# Side-chain edits in a minibinder against PhoB

The target is the phosphate regulon transcriptional regulatory protein PhoB from Burkholderiaceae.

Target sequence: MAHRVYFDSTDDFIMWRPIDAINPVSTPRVLVVDDYPVGADALQLLLEQNGFEARTVNDARLACAVAEEWLPFAVVVDVAMPGMTGLELARRLRAGALTCEMLLVAFTARTSQADRTRALEAGFDVHCAKPLTPSRLLTVLASVVSR

Starting binder sequence: MKFKDLSKEQKEVYDDLRKNHPNFFRKVIKKLAKRYKRDKGKDLNEEQTIVVILTSAEFMKEYPYMAPKIKA

In silico complex, binder last:
């Protein structure tokens, strides 16, 4: 019997994609897409201190091109950016041949059930609630790499 | 706005960053000042850059959760 085996008992974190379905990576590259420059810069530095290579894009319109060129294993997106730009980005990444299998993490203050459903439908694998966080995000990313 | 105008909570985060995470704080200051020069053409001094960091509502909300994961 096969089934999805992951779940976090906290209300602030949902993982929809099974960890064991993700191939191990040799270079743990994380792309951060967030239009808040201070937070994005701090998150990039935190990721780098914790064994990841990280880049930040503050404009979602550029993020697909960066993802296709740099080939991160994970893209962390703040869906709370104005409009539907973060959800649109996820849909575009899922449609791209080079990016369709990337781990997509919604890292966002939008935490209603409707927001979570929209993120799942857009193709996100993980939903992390702000201000929750960097520690939960690091744990998820590390679990993929350390396998 | 100047450093003296920061709230008690903002000054507490400043003190924690200086005391417990000085290398991280220095790197965030440098990175943000570089971004301001690139994106807005503004040369912020250190105090001005610190005020920008500590008046970011998102950074202030996230810092308590980020701080345990910052390496010395």
């Amino acid at each position: 019997m096969a089934h999805r085996v992951y779940f976090d008992s906290t209300d602030d974190f949902i993982m929809w994609r099974p960890i064991d379905a993700i191939n191990p990576v040799s270079t743990p590259r994380v792309l951060v897409v967030d239009d808040y420059p201070v937070g994005a810069d701090a998150l990039q530095l935190l990721l780098e201190q914790n064994g990841f290579e990280a880049r930040t894009v503050n404009d979602a319109r550029l993020a697909c091109a960066v993802a296709e060129e740099w080939l991160p294993f994970a893209v962390v997106v703040d869906v709370a950016m104005p409009g539907m730009t973060g959800l649109e980005l996820a849909r575009r990444l899922r449609a791209g041949a080079l990016t369709c299998e990337m781990l997509l993490v919604a890292f966002t203050a939008r935490t209603s059930q409707a927001d979570r459903t929209r993120a799942l439908e857009a193709g996100f694998d993980v939903h992390c609630a702000k201000p929750l966080t960097p520690s939960r995000l690091l744990t998820v990313l590390a679990s993929v790499v350390s396998r | 706005m100047k450093f003296k105008d920061l709230s008690k909570e903002q000054k507490e985060v400043y003190d924690d960053l200086r005391k417990n995470h000085p290398n991280f704080f220095r790197k965030v200051i440098k990175k943000l000042a570089k971004r301001y020069k690139r994106d807005k053409g503004k040369d912020l001094n250190e105090e001005q850059t610190i005020v920008v960091i500590l008046t970011s509502a998102e950074f202030m909300k996230e810092y308590p959760y980020m701080a345990p994961k910052i390496k010395a």

All structures and outcomes here are computed predictions, with no experimental measurement behind them.

## Trial 1: A72D

A72D on the binder lowers predicted binding relative to the starting design, which remains the current lead. A72 ends the binder's terminal loop and has no steady contact with the target. The aspartate variant cannot be placed reliably, so contacts offer no explanation.

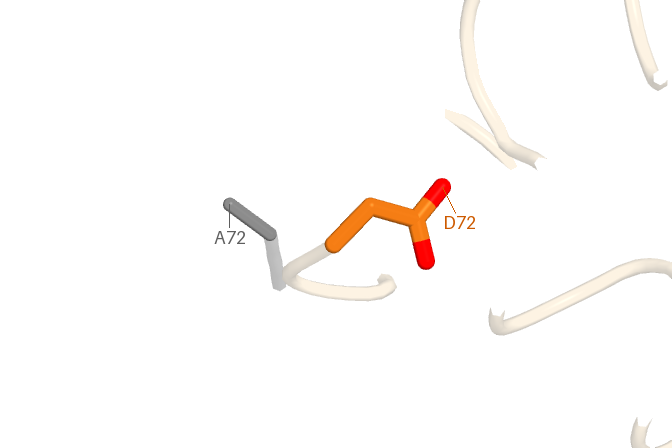
A72D, with the old side chain gray and the new one orange; target residues, otherwise blue, are too distant to appear. Here and below, any dashes link polar atoms that lie close in one sampled model; the text goes by what most predictions agree on, which may be fewer bonds.

## Trial 2: V28L

As long as V28L is included, the binder is predicted to outbind the current lead by a wide margin. On binder helix 2, valine touches only target L45, whereas leucine also reaches D41 and A42. Binder K31 gains packing against target Q44, and binder L32 against target P37 and D41. The longer side chain probably fills a gap and seats the helix more snugly. V28L is carried forward.

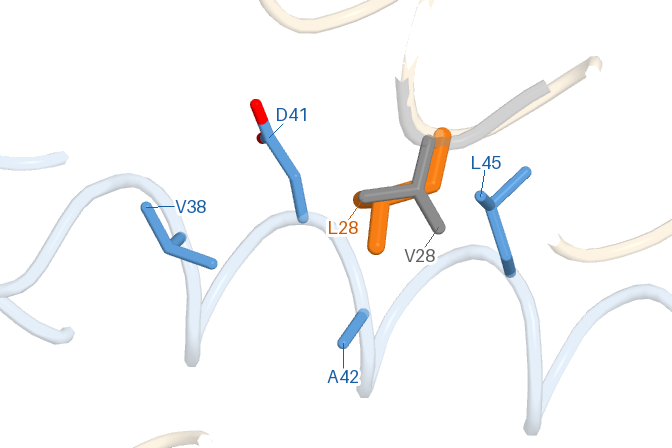
V28L beside target V38, D41, A42 and L45.

## Trial 3: M66V

The M66V variant is assessed next, and its predicted binding is weaker than the current lead's. From binder helix 4, methionine spans target A42, L43, L46 and P134. Valine keeps only L46 and P134, which suggests it is too short to cover this hydrophobic patch.

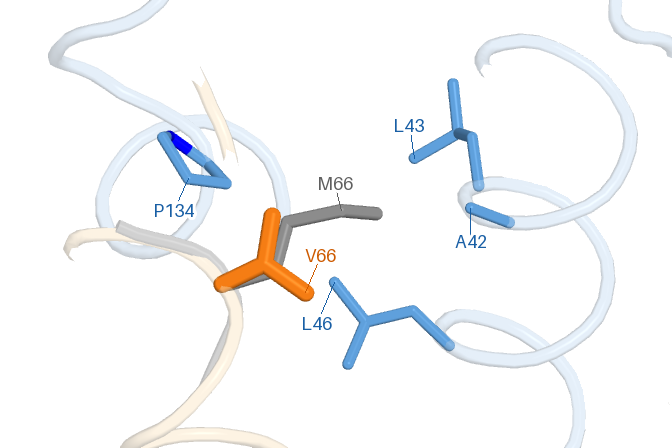
M66V with target A42, L43, L46 and P134.

## Trial 4: A72D

Incorporating A72D, now alongside V28L, is predicted to boost affinity. Where alanine has no lasting contact, aspartate grazes target Q49, while binder K71 loses its packing against that residue. These small changes do not explain the gain, or why the same edit fares differently in trial 1. A72D joins V28L in the current lead.

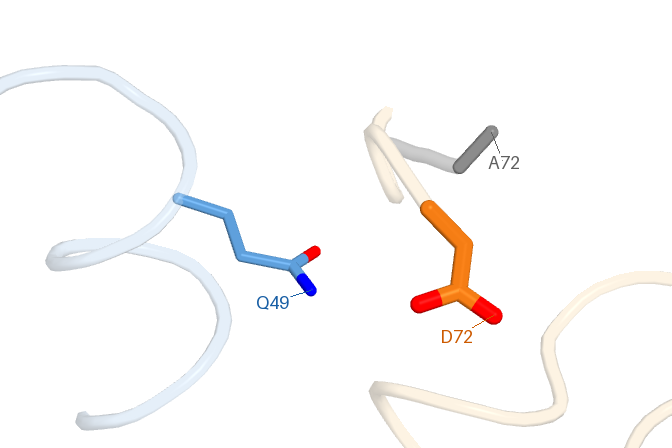
A72D near target Q49.

## Trial 5: E58Q

E58Q is likely a major setback for predicted binding. On binder helix 4, glutamate rests against target Y36 and forms a salt bridge with target K130, despite the nearby negative charges of target D34 and D78. Neutral glutamine holds no steady contact, and the binder shifts, separating its R35, I53 and E62 from target N58, V38 and K130, respectively. The charge pairing appears to anchor the binder and outweigh any repulsion.

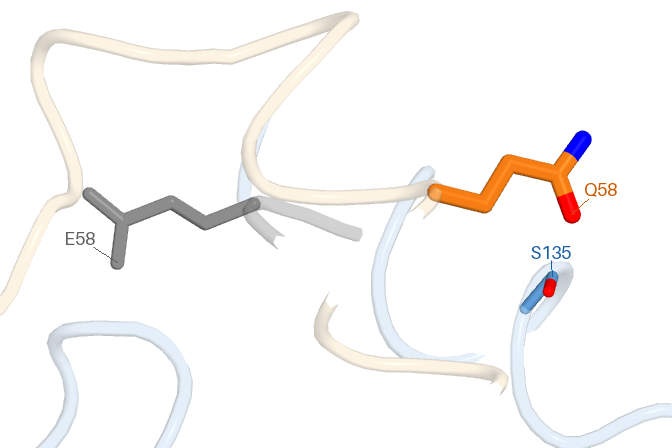
E58Q near target S135, with the old binder laid onto the new pose.

## Trial 6: F24V

F24V on the binder sends predicted binding far below that of the current lead. The phenylalanine on helix 2 lies against target A42 and L45, but valine only skims target L45 and Q49. Binder L28 also loses target A42, so the large ring may both cover nonpolar surface and support its neighbor's fit.

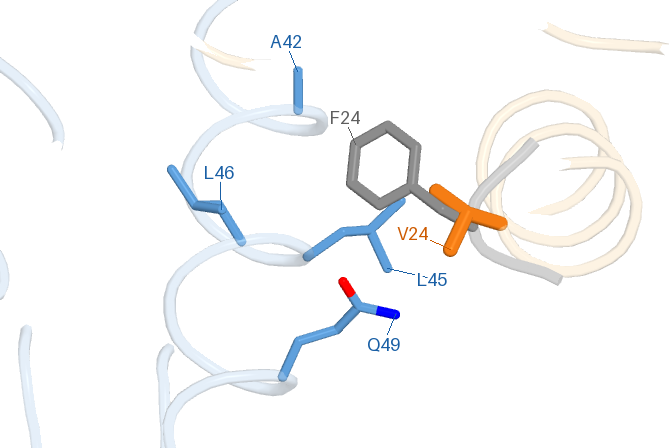
F24V facing target A42, L45, L46 and Q49.

## Trial 7: K61A

With K61A included, the binder is expected to track the current lead closely. Both lysine and alanine touch target P131 from helix 4, suggesting that this contact needs neither length nor positive charge. The current lead keeps K61.

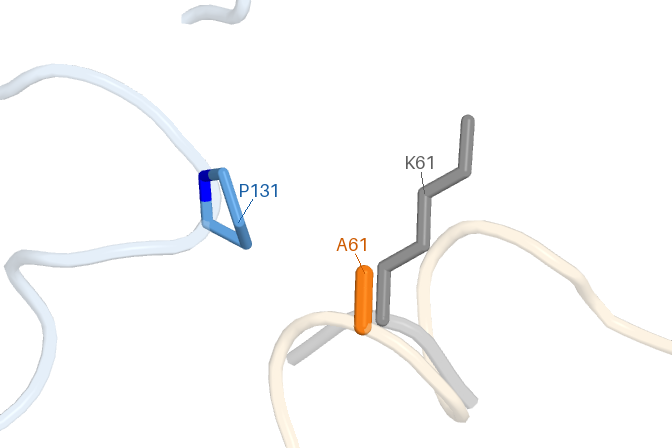
K61A next to target P131.

## Trial 8: R35Y

For the R35Y variant, computed binding is on par with the current lead's. Arginine on binder helix 2 contacts target P37, forms a salt bridge with D41 and hydrogen-bonds to N58. Tyrosine retains only P37, and binder I53 parts from target V38. The polar links may add little net benefit because water competes for them. R35 stays.

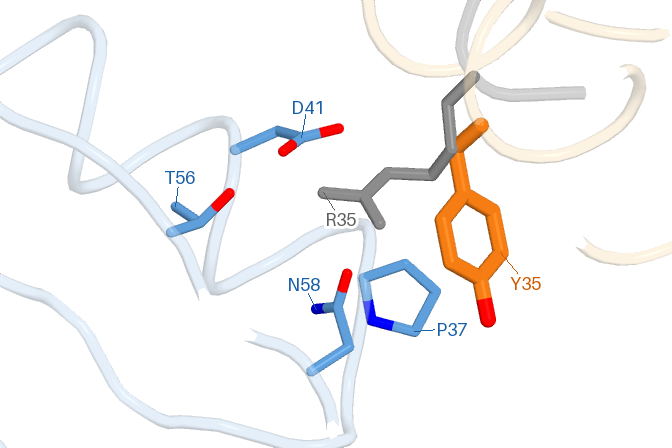
R35Y with target P37, D41, T56 and N58.

## Trial 9: L28I

Incorporating L28I is predicted to reduce affinity. Isoleucine keeps target A42 and L45 but misses D41, and the salt bridge between binder E62 and target K130 disappears. Like the original valine, isoleucine branches next to the backbone. Leucine branches farther out, which seems to suit both the helix and the available space.

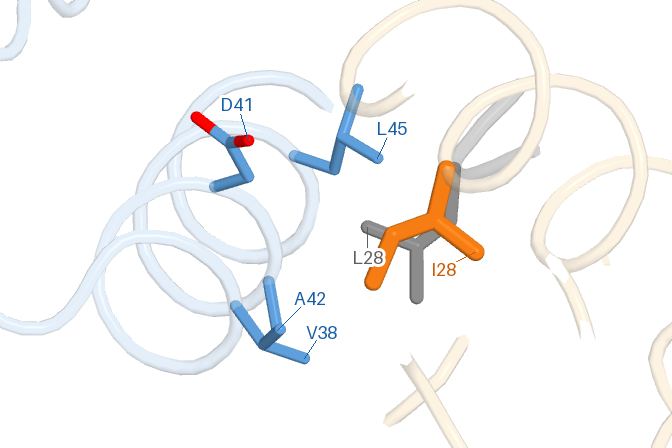
L28I beside target V38, D41, A42 and L45.

## Trial 10: I53Y

I53Y is predicted to be a large setback. Either side chain touches target V38 from binder helix 3, but with tyrosine, binder S56, F59 and K61 lose target V38, A42 and P131, respectively. New packing of binder K69 and K71 against target L46 and Q49 does not compensate. The bulky ring may wedge part of the interface apart.

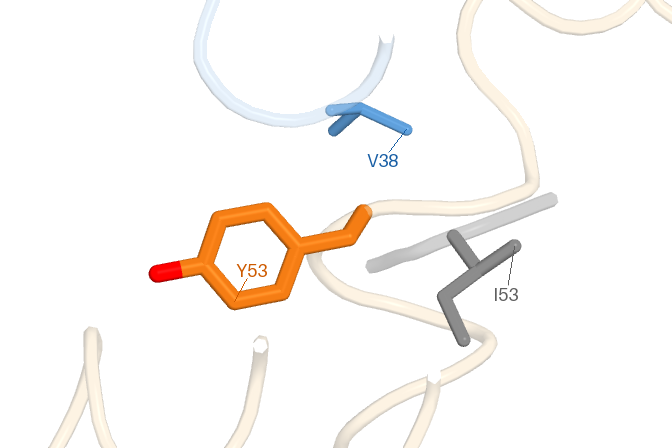
I53Y next to target V38.

## Trial 11: K31S

K31S on the binder leaves predicted binding level with the current lead. The helix 2 lysine lies along target D41, Q44 and L45 and hydrogen-bonds to Q44. Serine trades all this for a hydrogen bond to target D41. Either the exchange is even or the position contributes little, and K31 is retained.

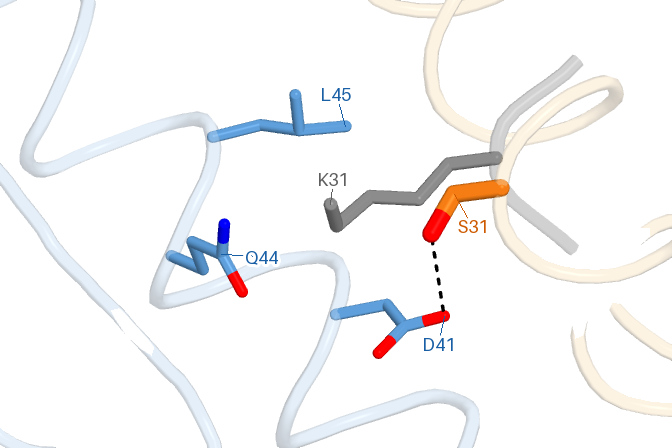
K31S with target D41, Q44 and L45.

## Trial 12: K69L

As long as it carries K69L, the binder is expected to outperform the current lead. Lysine on helix 4 touches target S135 and L138 and has a backbone hydrogen bond with target N50. Leucine gives up that bond, keeps the packing and adds target L46 and P134. A nonpolar side chain plausibly suits this largely hydrophobic patch better than a charged one. K69L is carried forward with V28L and A72D.

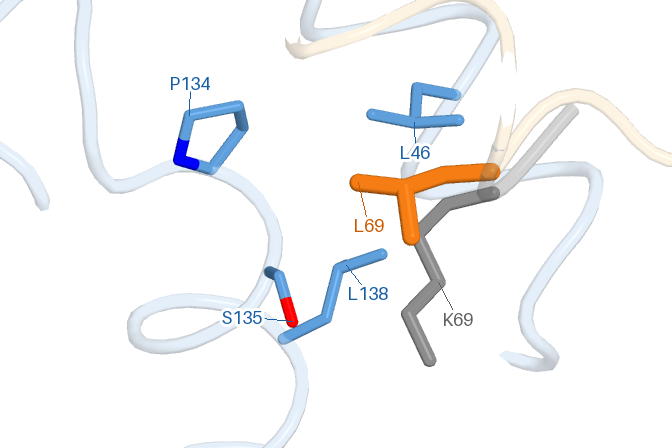
K69L among target L46, P134, S135 and L138.

## Trial 13: I70Q

The I70Q variant has weaker modelled binding than the current lead. In the binder's terminal loop, isoleucine only brushes target L46 and Q49. Glutamine hydrogen-bonds to Q49, and binder M66 gains contact with target P134. These contacts do not account for the decline, and an added hydrogen bond evidently guarantees nothing.

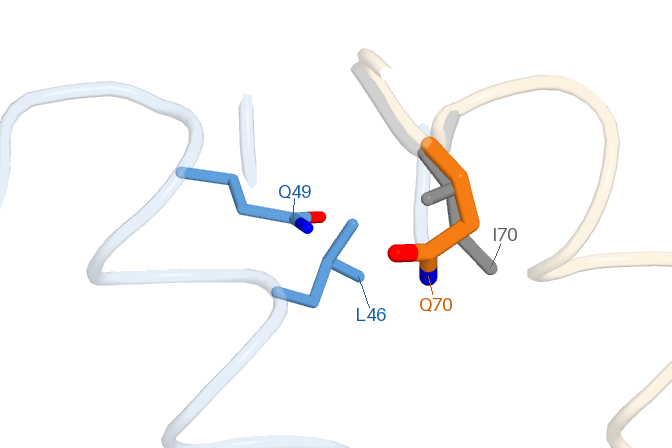
I70Q near target L46 and Q49.

## Trial 14: I53Q

Incorporating I53Q is expected to reduce affinity. Glutamine scarcely reaches target V38, against which isoleucine sits, and binder L32 loses target P37. Together with the tyrosine result, this suggests that the position calls for a compact, nonpolar side chain.

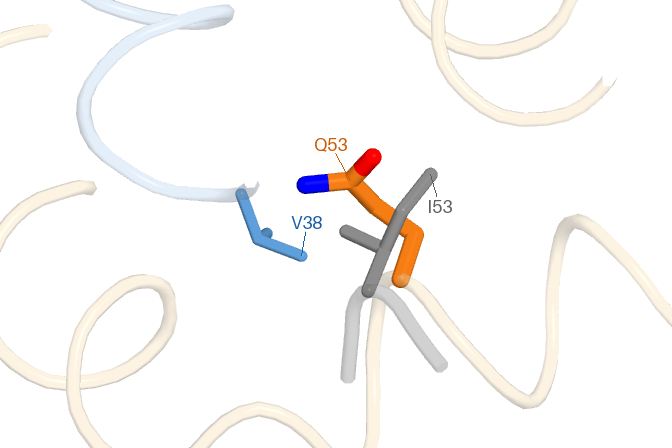
I53Q beside target V38.

## Trial 15: F59R

F59R is likely a severe setback for modelled binding. Phenylalanine on binder helix 4 covers target V38 and A42. Arginine leaves A42, lying along target Y36, V38 and G39 and hydrogen-bonding to the G39 backbone. Binder E58 also loses its backbone hydrogen bond with target Y36. Burying a charge against this nonpolar surface probably costs more than the new bond returns.

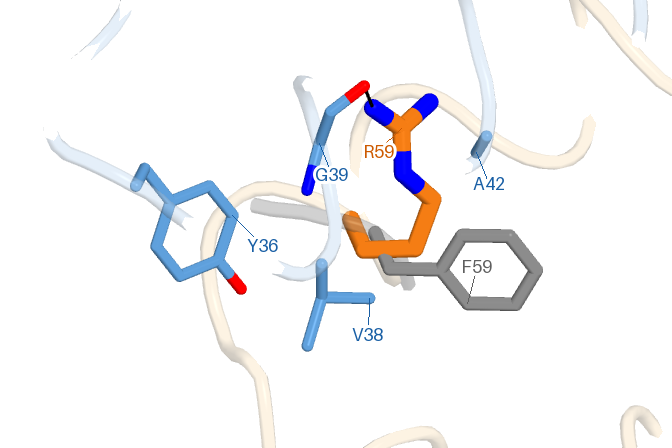
F59R with target Y36, V38, G39 and A42.

## Trial 16: Y65F

Y65F on the binder leaves computed binding flat against the current lead. Both rings meet target P131, L132 and P134 from helix 4, so the hydroxyl appears dispensable. The backbone bond between binder E58 and target Y36 is lost again, here without evident cost. Y65 remains.

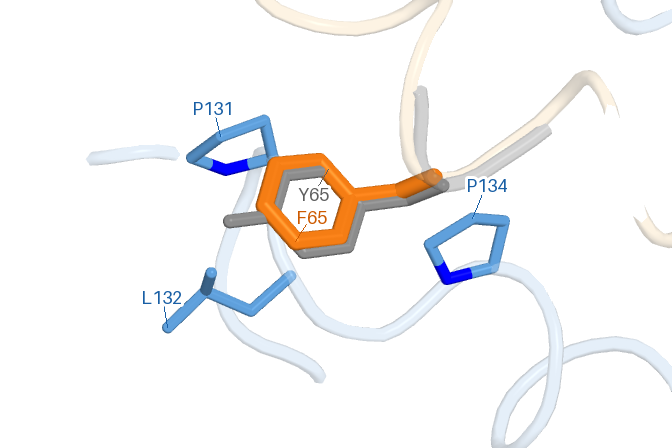
Y65F facing target P131, L132 and P134.

## Trial 17: R35F

With R35F included, the binder is predicted to keep pace with the current lead. Phenylalanine preserves contact with target P37 but gives up arginine's salt bridge to D41 and hydrogen bonds to T56 and N58. Binder E58 also loses its backbone bond with target Y36. As with tyrosine, covering the proline seems sufficient. The edit is not kept.

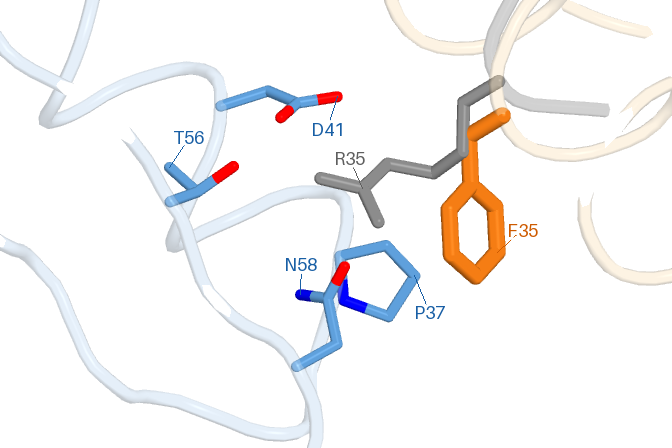
R35F with target P37, D41, T56 and N58.

## Trial 18: E62I

For the E62I variant, predicted binding is comparable to the current lead's. Glutamate on binder helix 4 touches target P131 and pairs with target K130. Isoleucine loses the salt bridge but contacts target F107, P131 and P134. Binder E58 loses both its backbone bond with target Y36 and its proximity to the like-charged target D78. Gains and losses may cancel, and E62 stays.

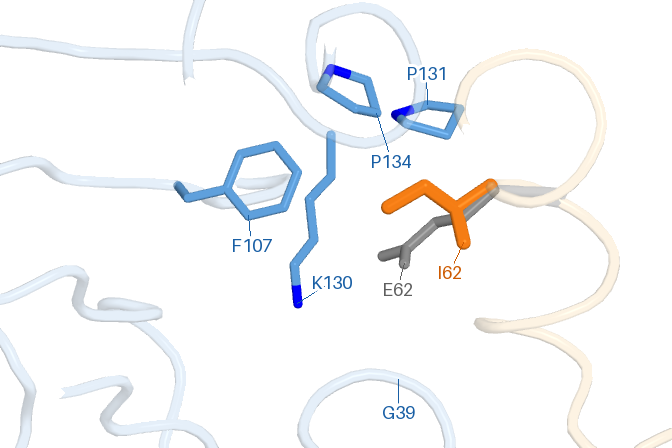
E62I among target G39, F107, K130, P131 and P134.

## Trial 19: K31N

Incorporating K31N is not expected to alter affinity appreciably. Lysine in the current lead lies against target D41 and L45, which asparagine merely grazes. Since serine is also tolerated, these contacts probably matter little. The edit is not carried forward.

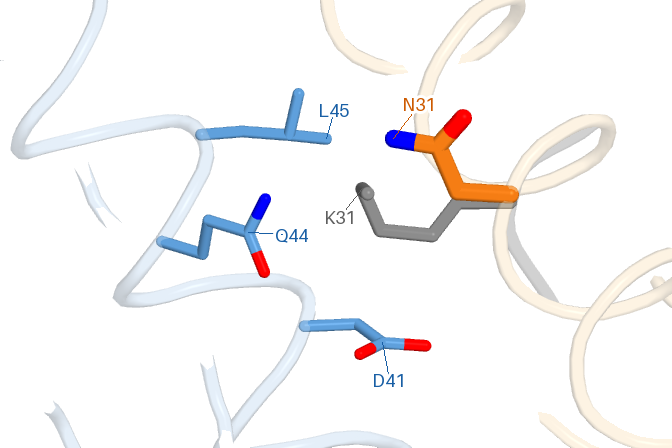
K31N near target D41, Q44 and L45.

## The final design and what PhoB wants from a binder

The best design overall is V28L/K69L/A72D. It has a confidently modelled interface and is predicted to bind far better than the start.

Final binder sequence: MKFKDLSKEQKEVYDDLRKNHPNFFRKLIKKLAKRYKRDKGKDLNEEQTIVVILTSAEFMKEYPYMAPLIKD

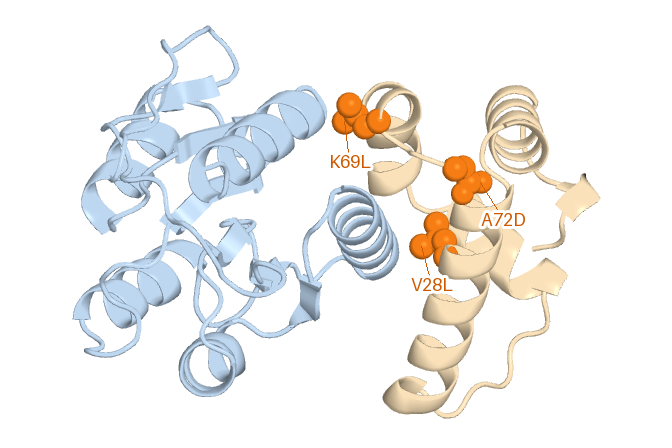
The final complex, with the target pale blue, the binder pale orange and the side chains of V28L/K69L/A72D as orange spheres.

The predictions favor well-fitted hydrophobic side chains over target V38, A42 and L45. On the binder, this means phenylalanine at 24 and 59, leucine at 28 and isoleucine at 53. Toward target L46, P134 and L138, they favor the reach of binder M66 and a nonpolar leucine at 69. The charge with the clearest support is binder E58, paired with target K130.

Binder positions 31, 35, 61, 62 and 65 tolerate the replacements tried. In the terminal loop, isoleucine is preferred to glutamine at 70, and aspartate at 72 is favored with L28 but not with V28, for reasons the contacts leave unclear. The predictions argue against shrinking binder residues 24 or 66, branching near the backbone at 28, placing a bulky or polar side chain at 53, neutralizing 58 or putting a positive charge at 59.